# Fitting a Minibinder to a SpoIIAA-like Protein

A phenylalanine projecting from a target helix formed the hub of this site on the SpoIIAA-like protein of Desulfobaculum bizertense. Around it lay a largely nonpolar surface, interrupted by acidic and other polar side chains. The binder was an 89-residue helical miniprotein. All structures and changes in binding described here were predicted by computation, and none was measured.

Target sequence: MIERIVLPQNSEALAFRICEKVTKEEYLDVVRPAAEEAFSGDKKIPLFIEVEPGTSFEVAALFEDSFVALKFHGKISRAAFVADEAWIKNTVSVVKTVLRIDAQTFPHEQRLDAIQWVTQ

Starting binder: KPEKYFIYYFIFKLSIVVEKNGASEKAEELLAKLEKLAEELVESEGEDDEEIIEKMKDVFKKLLIEIGTDNEDELVDKFAEFLYAAVNA

Binder helix 1 ran across the site, from target L70 and V98 at one end to W87 and T55 at the other, while helices 3 and 4 gathered around the phenylalanine, F63. Each trial altered the baseline, the best design up to that point.

## Trial 1: V17A

V17A, in binder helix 1, ranked lower and was discarded. The valine had rested against target L62, whereas alanine only grazed L62 and F57. Binder L75 also lost contact with target V59. A single methyl group was probably too small to fill this nonpolar space.

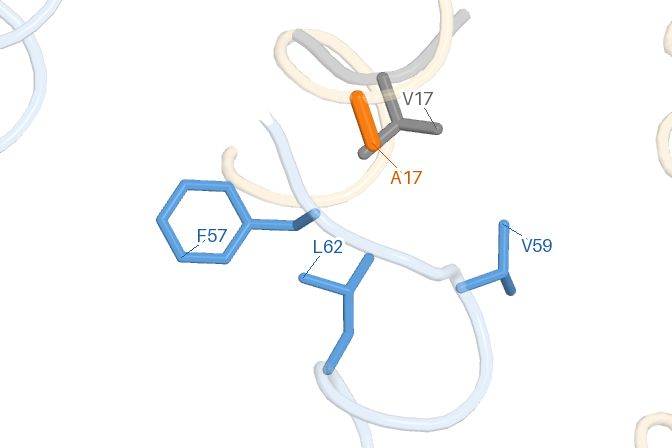
V17A beside target F57, V59 and L62, with the old side chain in gray, the new one in orange and target residues in blue. Throughout, dashed lines are the polar contacts of just the one model drawn; the text goes by what most predictions agree on, which may be fewer bonds.

## Trial 2: I16V

Shortening the preceding residue with I16V made no appreciable difference, so isoleucine stayed. Both branched side chains lay against target W87, suggesting that the extra carbon of isoleucine added little there.

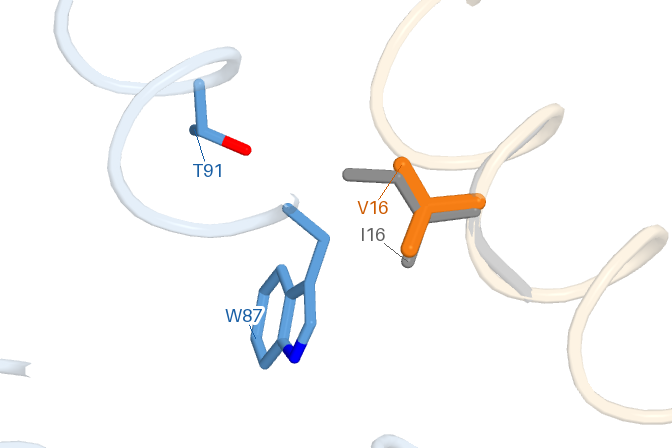
I16V with target W87 and T91.

## Trial 3: F10R, F12W and T69S

F10R and F12W in helix 1, together with T69S in a loop, gave a far poorer predicted binder and were rejected. Binder F10 had covered target L62 and F63, F12 had met N90, T91 and V94, and T69 had just brushed V59. The variant could not be placed reliably on the target, leaving its contacts unknown. A charge on the nonpolar patch or crowding by tryptophan could have been responsible, but neither was tested alone.

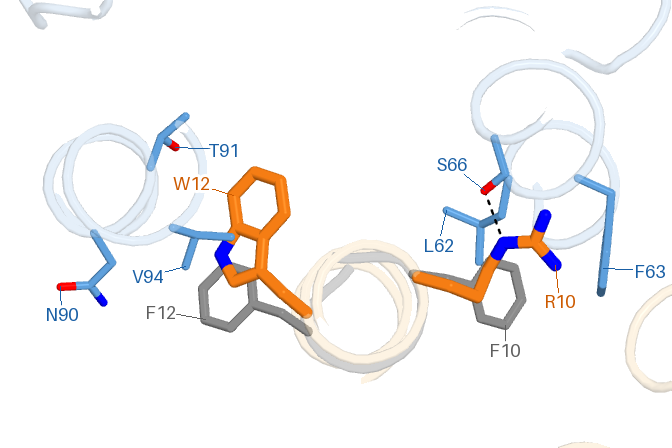
F10R and F12W with target L62, F63, S66, N90, T91 and V94.

## Trial 4: K20H

The predicted effect of K20H, late in helix 1, was neutral, and lysine was retained. It had hydrogen-bonded to the backbone of target T55 and leaned on W87. Histidine made only glancing contact with either, so that hydrogen bond appeared dispensable.

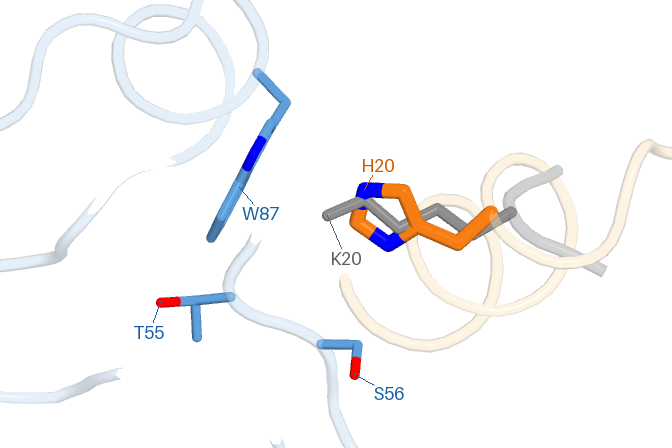
K20H near target T55, S56 and W87.

## Trial 5: E3D

E3D, at the start of helix 1, ranked level with the baseline and was not adopted. The shorter acid kept both its charge and its contact with target L70. Binder Y9 gained target A69, V17 gained F57 and Y5 lost V98, with no evident net effect.

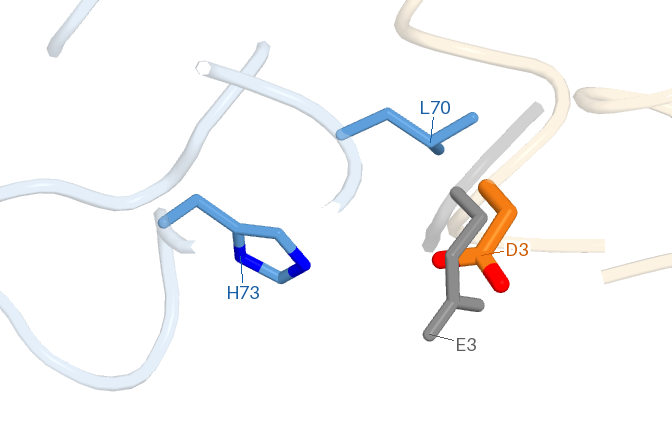
E3D alongside target L70 and H73.

## Trial 6: K36E

Reversing a charge in helix 2 with K36E left predicted binding essentially unchanged, and the baseline stood. Neither side chain made lasting contact with the target. Binder Y5 again slipped off target V98 without apparent cost.

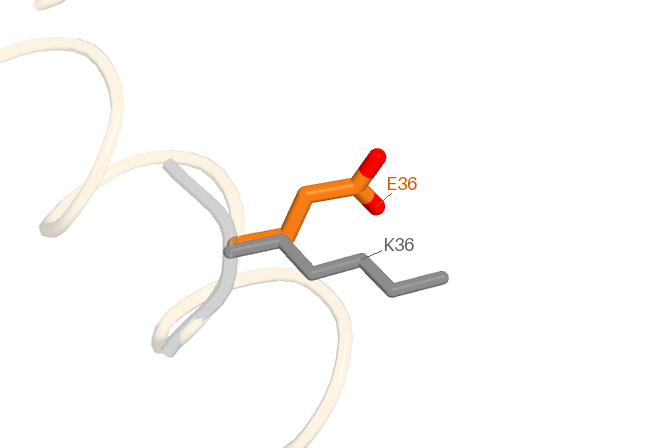
K36E, with no target residue close enough to be drawn.

## Trial 7: K13R

K13R, midway along helix 1, outperformed the baseline in silico and replaced it. Lysine had lain against target L62, formed a salt bridge with D65, and hydrogen-bonded to S66 and the L62 backbone. Arginine kept the packing and the salt bridge but lost those hydrogen bonds, and binder Y5 left target V98. Its broad guanidinium group may have paired better with the carboxylate, although the contacts alone did not explain the gain.

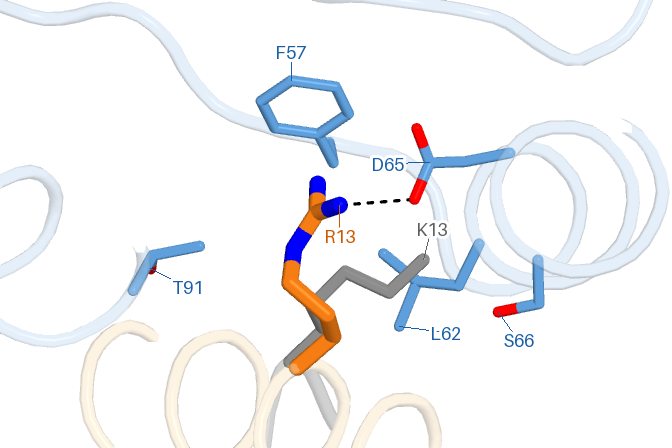
K13R among target F57, L62, D65, S66 and T91.

## Trial 8: F10K, L64F and K78R

Combining F10K, L64F and K78R, in helices 1, 3 and 4 respectively, had a strongly negative predicted effect, and none was kept. Binder K10 still touched target F63 and hydrogen-bonded to its backbone and to S66, but it left L62, as did binder R13 and L14. Binder F64 met target V59 as leucine had. Binder R78 preserved the salt bridge with target E64, but moved from F63 to F67 and approached the like-charged R32.

Uncovering target L62 and bringing positive charges together were both plausible costs. As in trial 3, a cation at binder position 10 accompanied a large loss, without its share being isolated.

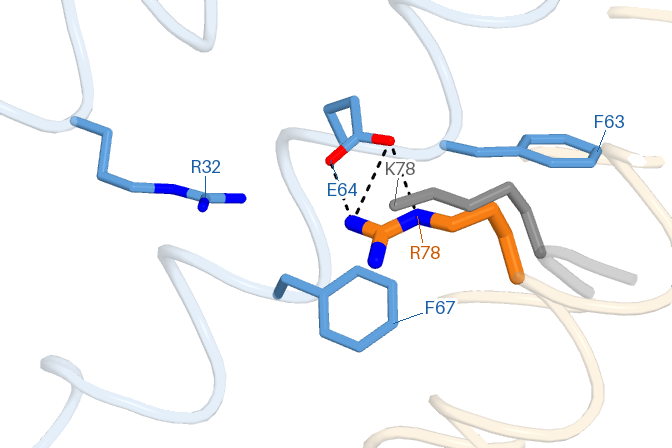
K78R with target R32, F63, E64 and F67.

## Trial 9: F60L

With F60L in helix 3, the ranking held steady, and phenylalanine remained. Leucine also packed against target F63, so an aromatic ring seemed unnecessary. Nearby, binder L64 and L75 lost target V59 while T69 settled onto it, and binder F82 reached target L70.

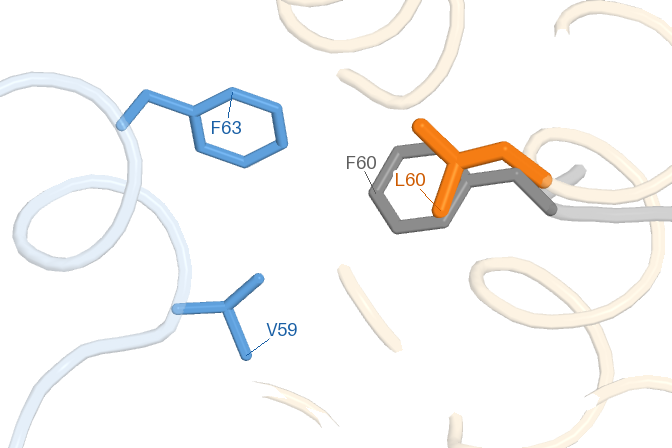
F60L next to target V59 and F63.

## Trial 10: K20I

K20I underperformed in silico and was set aside. Isoleucine kept neither the hydrogen bond to the target T55 backbone nor steady contact with W87. Since histidine had been tolerated without that bond, the penalty more likely came from putting a branched, wholly nonpolar residue at a polar edge, or from losing touch with the target altogether.

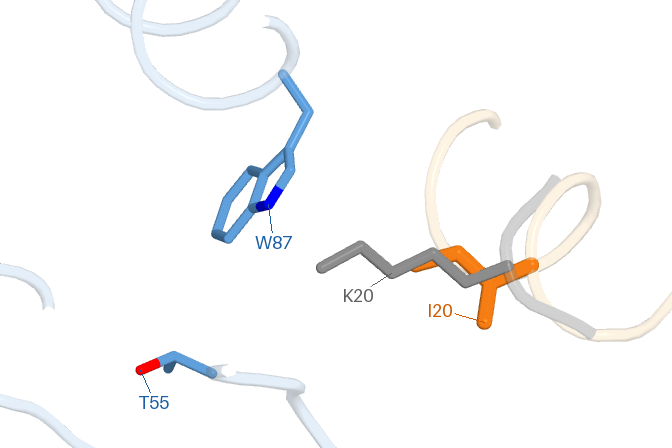
K20I with target T55 and W87.

## Trial 11: Y9H

Y9H, in helix 1, ranked far lower and was dropped. Tyrosine had hydrogen-bonded to target D65 while packing against D65, V95 and L99. Histidine gave up all of this and touched only V94, and the return of binder Y5 to target V98 did not compensate. Tyrosine apparently suited this mixed surface by offering a ring to the aliphatic residues and a hydroxyl long enough in reach to meet the acid.

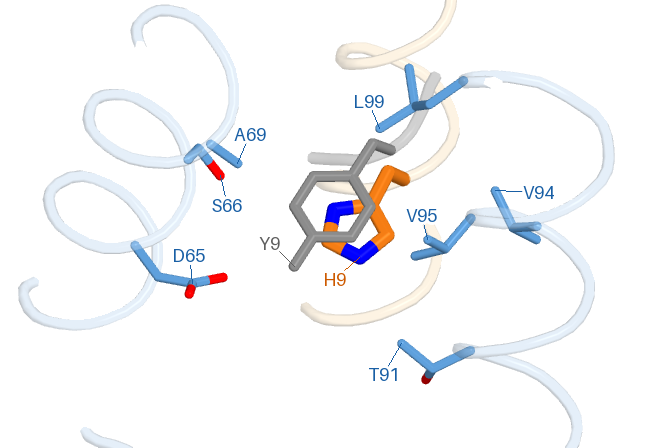
Y9H amid target D65, S66, A69, T91, V94, V95 and L99.

## Trial 12: N21R

N21R, at the far end of helix 1, produced a better predicted binder and became the baseline. Asparagine had made no persistent contact, while arginine just reached target V59, and binder Y5 regained target V98. These small changes hardly explained the improvement. Greater reach, or added positive charge near an acidic stretch of the target, may have helped.

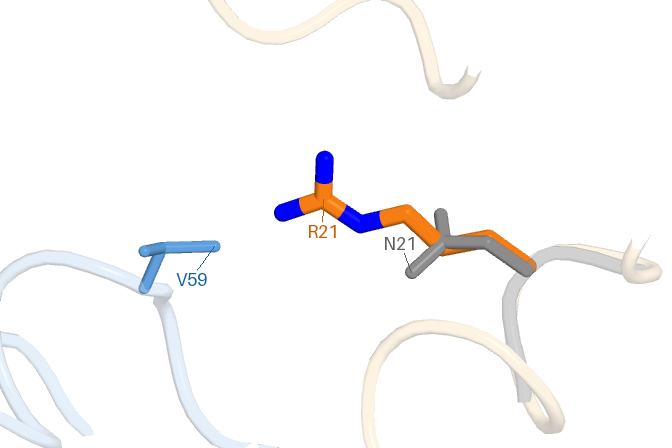
N21R near target V59.

## Trial 13: I11L

Exchanging isomers in helix 1 with I11L neither raised nor lowered the ranking appreciably, so I11 was kept. Neither residue engaged the target, and a new contact between binder F10 and target S66 brought no clear benefit.

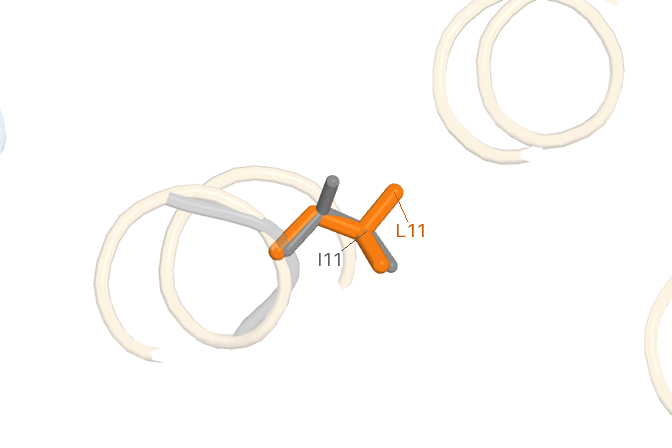
I16's helix neighbor at position 11, changed by I11L, with no target residue close enough to be drawn.

## Trial 14: I16T

I16T performed on a par with the baseline and was not carried forward. Threonine still rested on target W87, although binder K20 lost its contact with that ring and F10 again reached target S66. Like valine before it, threonine suggested that a small branched side chain sufficed here, even with a hydroxyl.

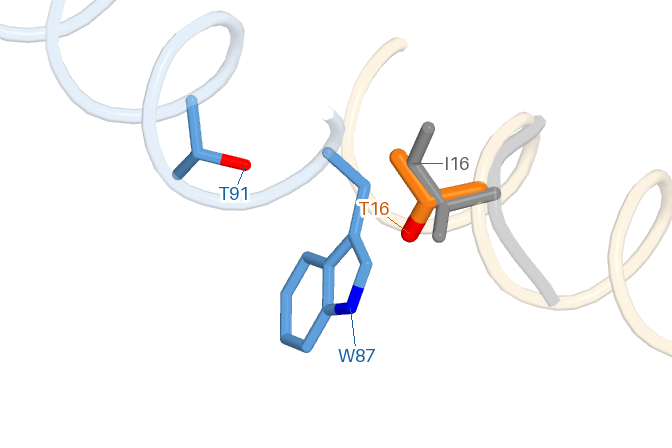
I16T beside target W87 and T91.

## Trial 15: F12N, V17T and L64A

The joint predicted effect of F12N and V17T in helix 1 and L64A in helix 3 was positive, and all three entered the baseline. Where phenylalanine had only packed, binder N12 hydrogen-bonded to target N90 and T91 and still touched V94. Binder T17, similar in shape to valine, maintained the contact with target L62, while A64 gave up V59. Binder K20 gained a salt bridge with target E85, and F10 reached S66.

Matching an amide to polar partners was an attractive explanation, but no single substitution could be credited.

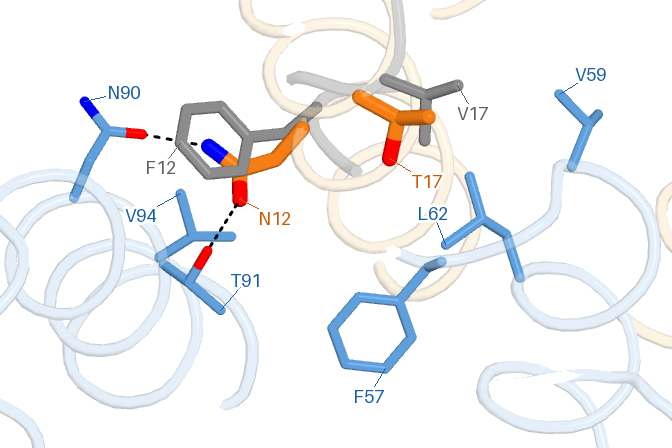
F12N and V17T with target F57, V59, L62, N90, T91 and V94.

## Trial 16: T69E

The loop substitution T69E ranked about the same as the baseline, and threonine stayed. Glutamate turned a marginal touch on target V59 into firmer packing, while binder T17 lost target L62. The two changes may have offset each other.

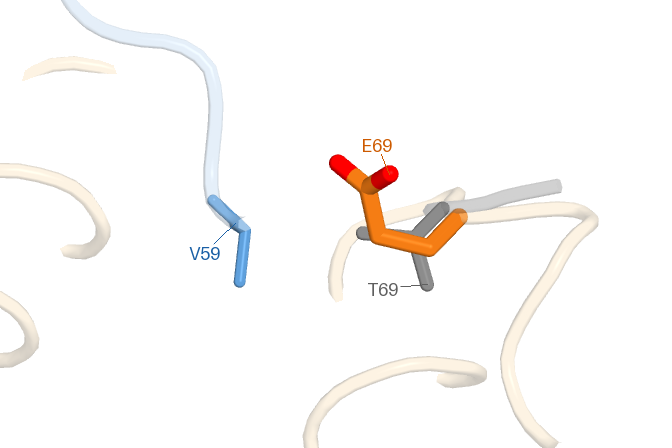
T69E against target V59.

## The final design

The best design was that of trial 15, carrying F12N, K13R, V17T, N21R and L64A. It ranked far higher than the start, and its interface was predicted with confidence. In this model, binder R21 hydrogen-bonded to the backbone of target F57.

Final binder: KPEKYFIYYFINRLSITVEKRGASEKAEELLAKLEKLAEELVESEGEDDEEIIEKMKDVFKKLAIEIGTDNEDELVDKFAEFLYAAVNA

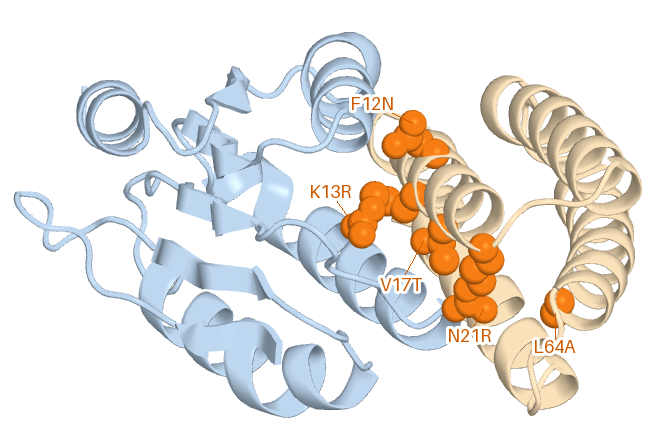
The whole final complex, with the target in pale blue, the binder in pale orange and the side chains that differ from the start as orange spheres.

## What the target wants

The predictions favored nonpolar cover for target L62 and F63, supplied by binder F10, L14, L75, F79 and either phenylalanine or leucine at position 60. Binder F6 and F82 extended that cover toward target L70 and F67, although neither was varied. Binder position 17 preferred the bulk of valine to alanine, and accepted threonine in combination.

Around target D65, the models favored binder Y9 and R13, with the tyrosine spanning the acid and the nonpolar V95 and L99. At the rim they favored arginine at binder position 21, lysine or histidine at 20 and, as part of a combined change, asparagine at 12 facing target N90 and T91. Binder positions 3, 11, 16 and 36 tolerated the substitutions tried.

The predictions argued against histidine at binder position 9, alanine at 17 and isoleucine at 20. Less certainly, because the evidence came from combinations, they disfavored a cation at 10, tryptophan at 12 and an arginine at 78 lying close to target R32.